# Mutating a minibinder against a TfoX N-terminal domain

The target, a TfoX N-terminal domain-containing protein from Saprospirales: MAFSPDYLEFVLEQLEGFGPITHKKMFGGVGFYKDGLMFGGLMNGILHFKVDDQTRPEFIRRGMEPFAHGKTPKKLPTYYQVPVEIIEDRDELTAWAEKAYAAALTGKKK

The starting binder, 91 residues long: MEEVKRELKEAIKYYAWYMYFGVPSPASEVVKVQAKELLKKKVSLEELKRLLKEAKEEAVKEYEADEEDVELIDEFIEELIKEYEKVLKNQ

The two are predicted to dock like this:
């Protein structure tokens, strides 16, 4: 099992300030969506948020691991682990989620 | 061959998640990189098919895969076999 149901419940509680979201189980993980657009997920039991070129540096500066298959290093990662201190602070998590959703909107392909 | 099977299970996981992210280009790269690794390790097509069957069974159990997950696993398997056939033909 790649995620804890109790941890999922906690993350959903911490995201309540971000507004209405949905989630969907996906191969031992969970995808998080707002307005039908994926902005984050639980992968390998860890919360990840979508990033863009403006937000990625803060994740890197905090030493967060990207979501990337180690044998496919060609492109800049678009999902990074969210720091625990952010997850535990609802106001901060809301701010970071808003940026993740914005990144998802700009990364949307037509 | 246990190392290869472990690598196949990892590739299945990342392929499926990239597809769930809606980013098929990185998913396609997982397939291509895995095919090159199999060639380096001189895995026969017959061995690959057997290892993929085992890897799928183990992944389904380990991650409690649902129907949609299994569809993505099967897609990965089909794409990898196709890619590996191509790589073997071109060597």
């Amino acid at each position: 099992m790649a995620f804890s149901p109790d941890y999922l419940e906690f993350v959903l509680e911490q995201l309540e300030g971000f507004g209405p979201i949905t989630h969907k189980k996906m191969f031992g993980g969970v995808g998080f969506y707002k307005d039908g657009l994926m902005f984050g997920g639980l992968m390998n039991g860890i919360l990840h948020f979508k990033v863009d070129d403006q937000t990625r540096p803060e994740f890197i500066r905090r030493g967060m691991e990207p979501f990337a298959h180690g044998k496919t290093p060609k492109k800049l990662p678009t999902y990074y682990q969210v720091p625990v201190e952010i997850i535990e602070d609802r106001d901060e998590l809301t701010a970071w989620a808003e940026k993740a959703y914005a990144a998802a909107l700009t990364g949307k392909k037509k | 061959m246990e190392e290869v099977k472990r690598e196949l299970k990892e590739a299945i996981k990342y392929y499926a998640w990239y597809m769930y992210f809606g980013v098929p280009s990185p998913a396609s790269e997982v397939v291509k990189v895995q095919a090159k690794e199999l060639l380096k390790k001189k895995v026969s097509l017959e061995e690959l098919k057997r290892l993929l069957k085992e890897a799928k069974e183990e992944a389904v159990k380990e991650y409690e895969a649902d129907e949609e997950d299994v569809e993505l696993i099967d897609e990965f398997i089909e794409e990898l076999i196709k890619e590996y056939e191509k790589v073997l033909k071109n060597q």

The site combines target strand residues, including K24, M26, M38, M43 and Y79, with loops bearing F27, N44, F67 and H69. Binder helix 1 lies across it, helix 2 meets the loop beyond target H69, and helices 3 and 4 approach target F27.

All structures and outcomes here are computed, so even a believable effect on binding is only a prediction. Every mutation is in the binder, and each mutant is compared with its parent, the best design up to that point.

## 1. W17L

W17L is inferior by the score. In helix 1, the tryptophan hydrogen-bonds to the backbone of target M26 and F27 and rests against M43, N44 and F67. Leucine still touches the hydrophobic residues but makes no hydrogen bonds, and probably fills this broad patch less well than a flat ring. The starting design remains the parent.

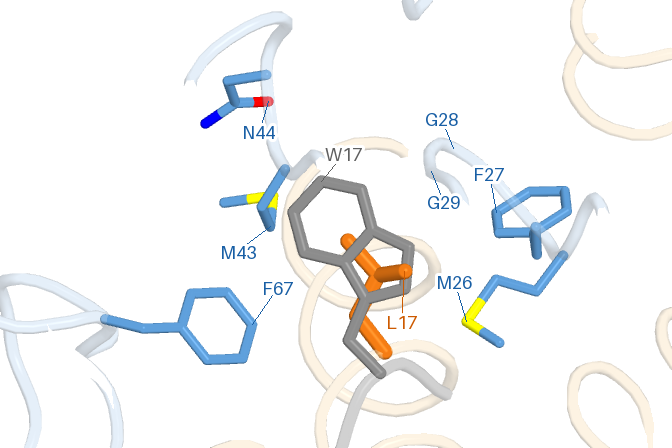
W17L beside target M26, F27, M43, N44 and F67, with the old side chain in gray, the new one in orange and target residues in blue. In every panel, a dashed line is a polar contact in that particular model; a bond that most other predictions lack is treated as absent in the text.

## 2. Y18Q

Y18Q brings a large predicted loss and is dropped. The helix 1 tyrosine lies against target F67 and hydrogen-bonds to the backbone of H69. The glutamine cannot be placed with confidence, so the explanation is tentative: a flexible amide is likely a poor substitute for a ring next to F67.

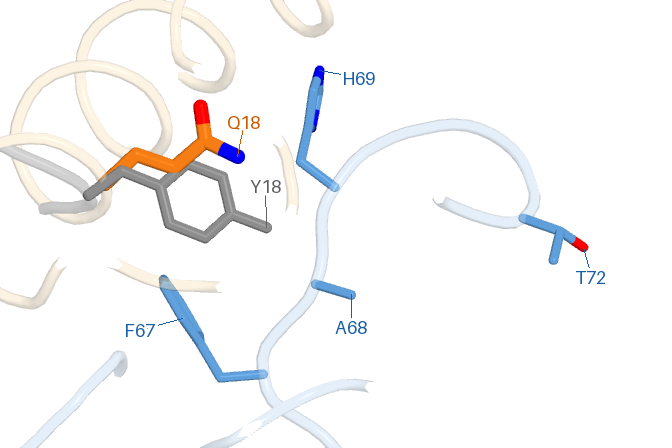
Y18Q with target F67, A68, H69 and T72.

## 3. E7D/V33G

Computed binding holds level with E7D/V33G. Binder E7 in helix 1 forms a salt bridge with target K71, and V33 in helix 2 touches K71 and T72. Neither shorter replacement keeps a steady contact, while binder Y63 gains a backbone hydrogen bond to target K25. The lost contacts appear dispensable, and the parent stays.

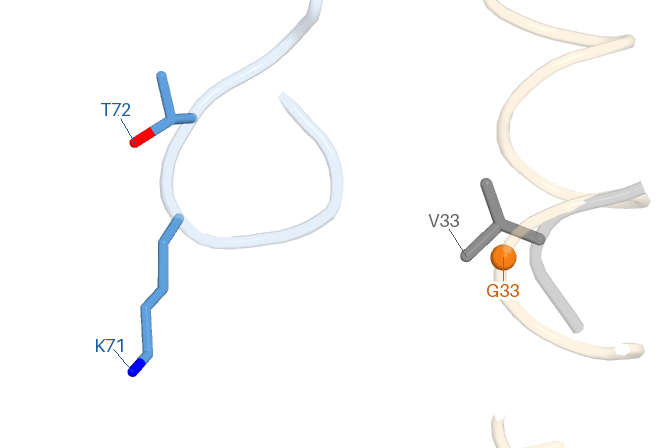
V33G with target K71 and T72.

## 4. F21L

F21L leaves the score essentially unchanged and is not kept. The helix 1 phenylalanine sits among target M26, M38, M43, F67 and Y79, and leucine reaches all of these except M26. Despite the hydrophobic surroundings, an aromatic ring seems unnecessary here.

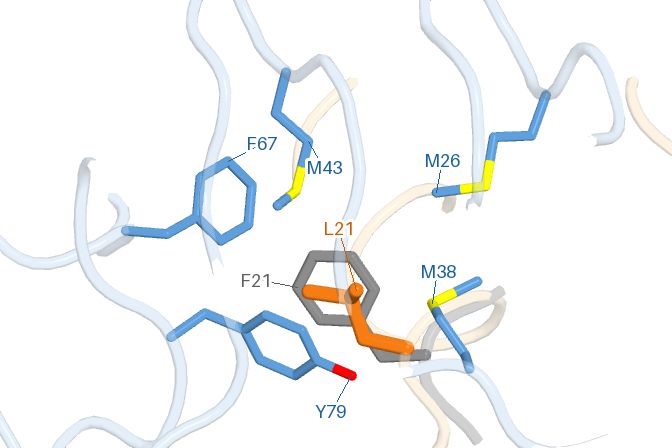
F21L with target M26, M38, M43, F67 and Y79.

## 5. V23E/P26L

V23E/P26L gives a predicted gain and becomes the parent. Neither V23, in the loop after helix 1, nor P26, in helix 2, has a steady hold on the target. The new glutamate hydrogen-bonds to target T78, and the leucine rests against target P73. Nearby, binder W17 trades its hydrogen bond to target F27 for packing against M26 and F27. Extending the interface plausibly helps, but the credit cannot be divided between the mutations.

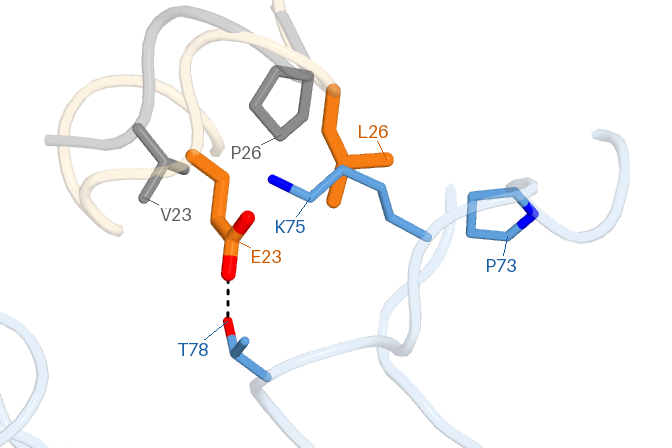
V23E/P26L with target P73, K75 and T78.

## 6. Y63F

Y63F ties with the parent by the score. Either ring at this helix 3 position lies against target F27 and G28, suggesting that the hydroxyl adds little. Tyrosine is retained.

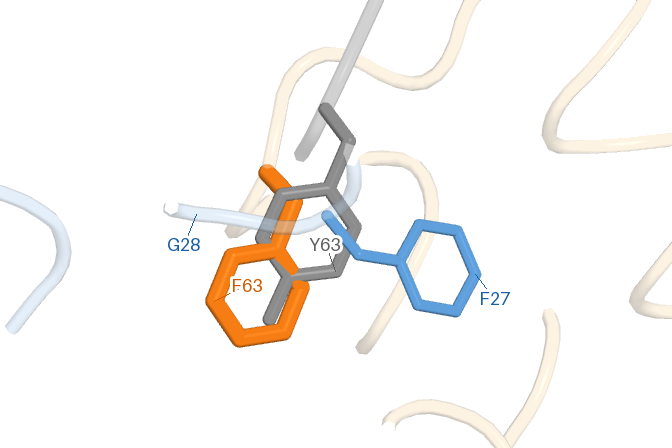
Y63F with target F27 and G28.

## 7. A16G

With A16G, computed binding goes up, and the mutation is carried forward. The helix 1 alanine presses against target F27, which glycine only grazes. Its neighbors gain contacts: binder W17 with target G29, Y20 with target K24, and F21 with target L76. Glycine usually destabilizes a helix, but removing the methyl group may let this one settle closer to the target.

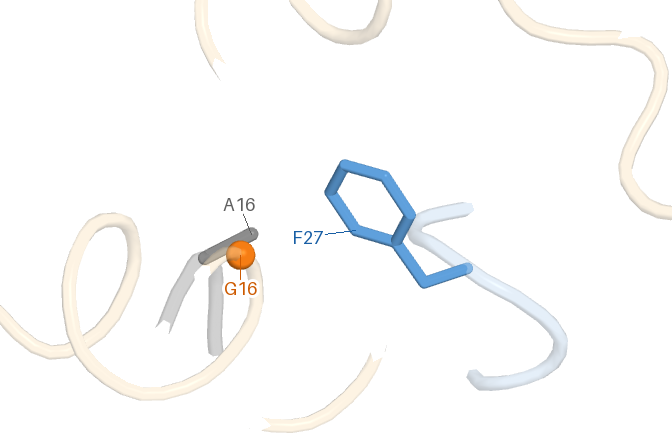
A16G with target F27.

## 8. D69F

D69F produces a predicted loss and is discarded. In the parent, this helix 4 aspartate forms a salt bridge with target K24 and touches F27. Phenylalanine spreads along target K24 through F27 but cannot pair with the lysine's charge, and binder W17 loses its hydrogen bond to target M26 while regaining one to F27. The wider contact apparently does not repay the lost salt bridge.

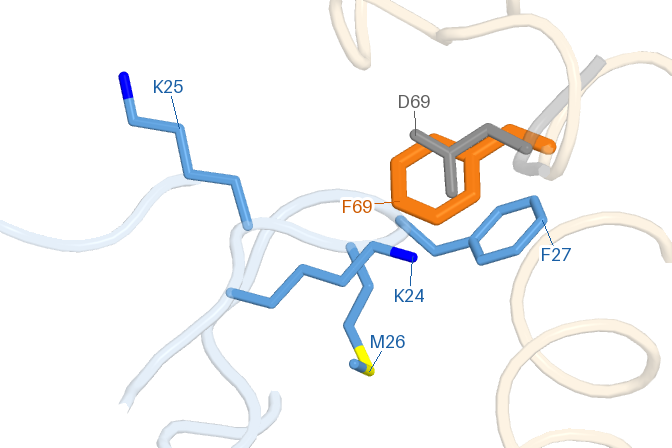
D69F with target K24, K25, M26 and F27.

## 9. I12Y

I12Y makes no appreciable difference to computed binding. The helix 1 isoleucine packs against target F27, whereas the larger tyrosine only brushes it. An extra ring seems to offer nothing here, and I12 stays.

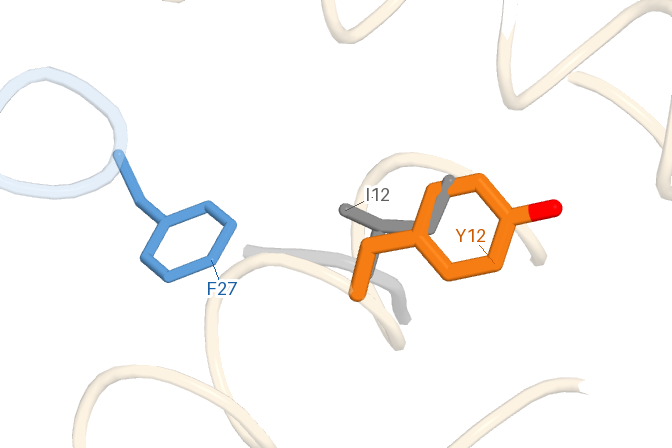
I12Y with target F27.

## 10. W17E

Computed binding goes down with W17E. The tryptophan hydrogen-bonds to the backbone of target M26 and covers M26, F27, G29, M43, N44 and F67. Glutamate reaches only F67, and binder I12 and K13 also lose touch with target F27. A charged side chain is probably ill suited to this largely nonpolar surface, as well as too small to cover it. W17 is kept.

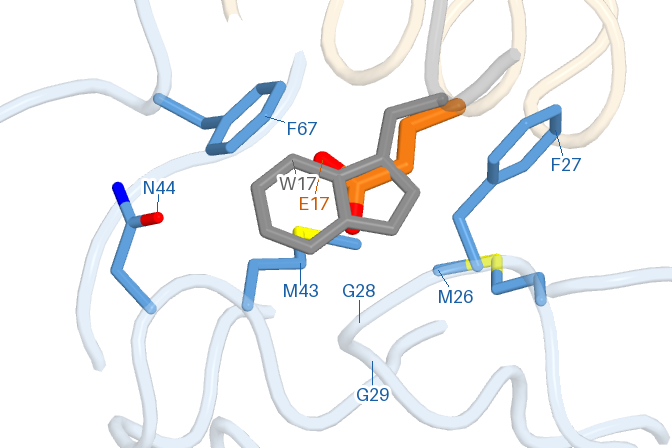
W17E with target M26, F27, G29, M43, N44 and F67.

## 11. E7R

E7R is neutral by the score and is not adopted. In this parent, E7 only skims target K71, and arginine finds no lasting partner. Tolerance of a charge reversal suggests that position 7 lies outside the working interface.

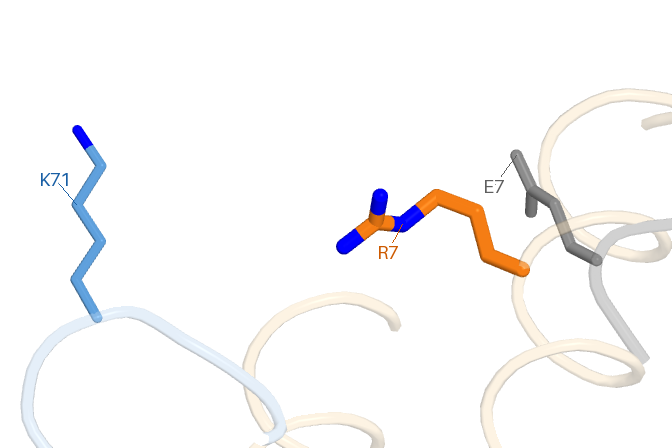
E7R with target K71.

## 12. F21Q

F21Q is superior by the score and becomes the parent. Phenylalanine contacts target M38, M43, F67, L76 and Y79, while glutamine keeps only Y79. Binder W17 shifts, giving up its hydrogen bond to target M26 and reaching V30, and binder K13 hydrogen-bonds to target N44. A slimmer, polar residue may allow helix 1 to seat differently, though the contacts do not fully explain why glutamine helps when leucine does not.

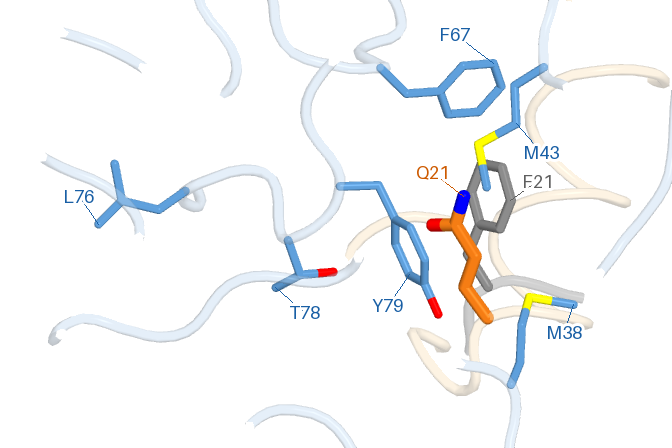
F21Q with target M38, M43, F67, L76, T78 and Y79.

## 13. A11Q

A11Q yields neither a predicted gain nor a loss. Both side chains at this helix 1 position make only glancing contact with target H69, so the added length seems to go unused. The parent is unchanged.

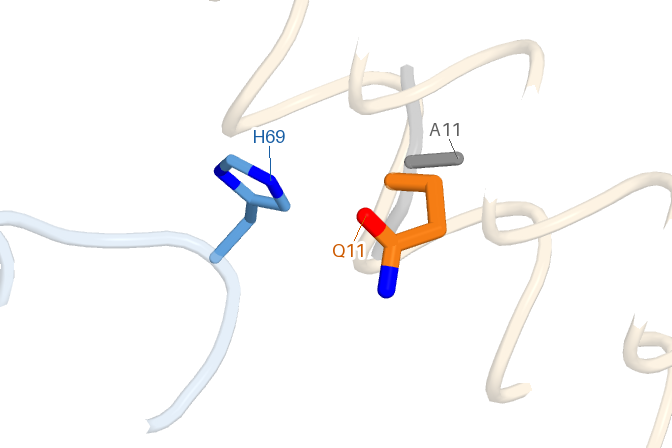
A11Q with target H69.

## 14. K13H/Y14Q

The double mutant K13H/Y14Q is inferior by the score and is set aside. Both original helix 1 residues hydrogen-bond to target N44, and Y14 also lies against F67, A68 and H69. The histidine instead touches target F27 and F67 and hydrogen-bonds to H69, while the glutamine bonds to the backbone of H69 and K71. Binder W17 loses target G31 and L42, and Y18 loses its backbone hydrogen bond. The new bonds may draw the helix out of position, but neither mutation can be blamed alone.

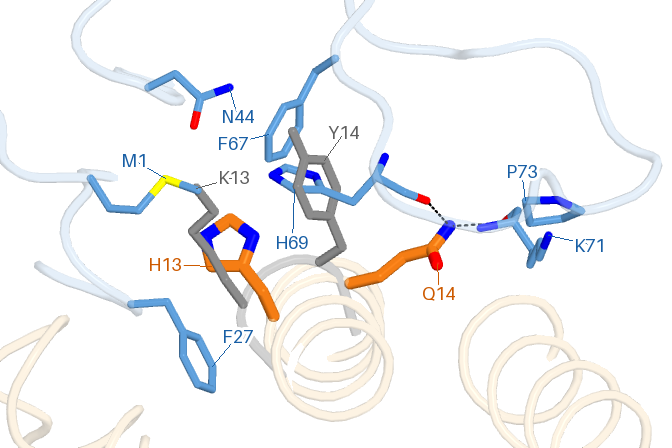
K13H/Y14Q with target F27, N44, F67, H69 and K71.

## 15. Y18F/E29I

Y18F/E29I leaves computed binding about where it was, and neither mutation is kept. Phenylalanine gives up the hydrogen bond to target H69 but stays against F67 and reaches A68. In helix 2, E29 touches target K74, whereas isoleucine just grazes K75. Set beside Y18Q, this suggests that the ring at position 18 matters more than its hydroxyl, although the second mutation could mask an effect.

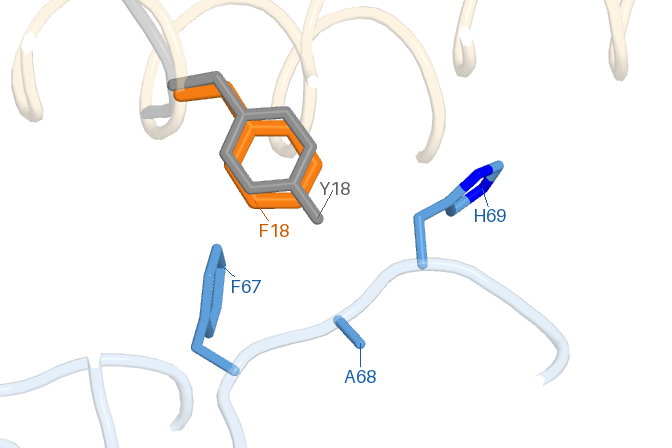
Y18F with target F67, A68 and H69.

## 16. G16K/D69N

Computed binding goes down sharply with G16K/D69N, and the parent stands. Lysine puts a long side chain against target F27, where glycine leaves room. Asparagine still touches F27 but, being neutral, forfeits the salt bridge to target K24. Binder W17 also loses target G31 and L42. Crowding and the missing charge would fit the results for A16G and D69F, respectively, but their shares cannot be separated here.

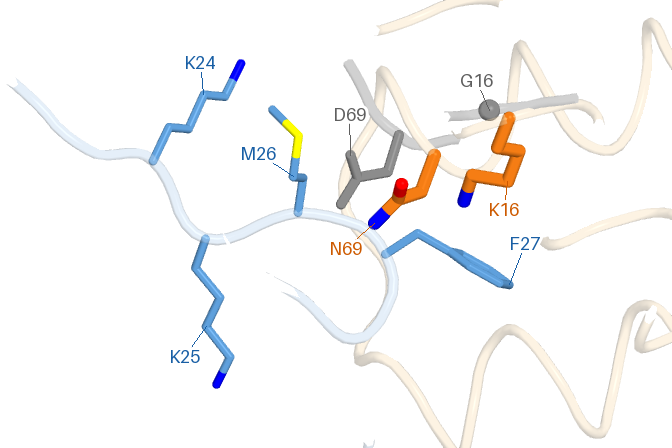
G16K/D69N with target K24, K25, M26 and F27.

## 17. W17F

W17F matches the parent by the score. The tryptophan now covers target M26, G29, V30, G31, L42, M43 and F67 without a hydrogen bond. Phenylalanine keeps M26, G29, M43 and F67 and adds F27. Given the predicted losses with leucine and glutamate in earlier parents, an aromatic face seems to be the main requirement. W17 remains.

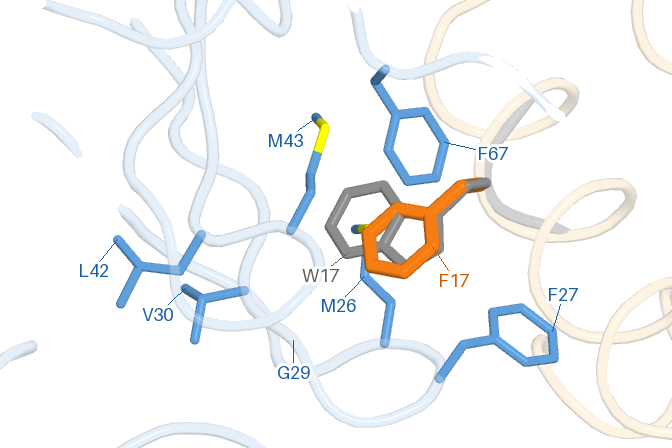
W17F with target M26, F27, G29, V30, L42, M43 and F67.

## The final design

The best design overall is mutant 12, which carries A16G/F21Q/V23E/P26L. It is far superior to the starting binder by the score, and its interface is predicted with confidence.

Its sequence: MEEVKRELKEAIKYYGWYMYQGEPSLASEVVKVQAKELLKKKVSLEELKRLLKEAKEEAVKEYEADEEDVELIDEFIEELIKEYEKVLKNQ

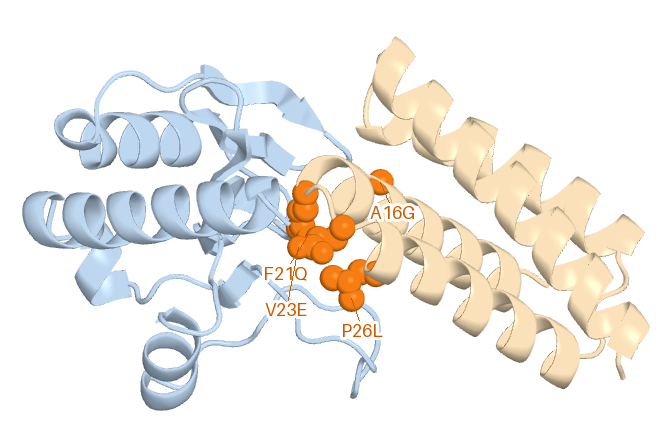
The final complex, with the target in pale blue, the binder in pale orange and the side chains that differ from the start as orange spheres.

## What this target wants from a binder

The predictions favor an aromatic center on binder helix 1. Position 17 takes tryptophan or phenylalanine against target M26, M43 and F67, and position 18 takes tyrosine or, apparently, phenylalanine against target F67. Binder K13 and Y14, which hydrogen-bond to target N44, fare better than the histidine and glutamine pair.

Around target F27, the models favor glycine at binder position 16, with I12, Y20, Y63, L72 and I73 supplying the packing. An acidic residue is preferred at binder position 69, where it joins D66 in pairing with target K24. At the other end of the site, glutamine is favored at position 21 beside target Y79. Binder E23 and L26 help as a pair: in the final model, the glutamate engages target K50 and T78, and the leucine rests against target K75.

The predictions argue against non-aromatic replacements at positions 17 and 18, against removing the charge at 69, and probably against bulk at 16. The mutations tried at positions 7, 11, 12, 29, 33 and 63 make little predicted difference. Nor is more contact a reliable guide, since A16G and F21Q each touch the target less and still raise computed binding.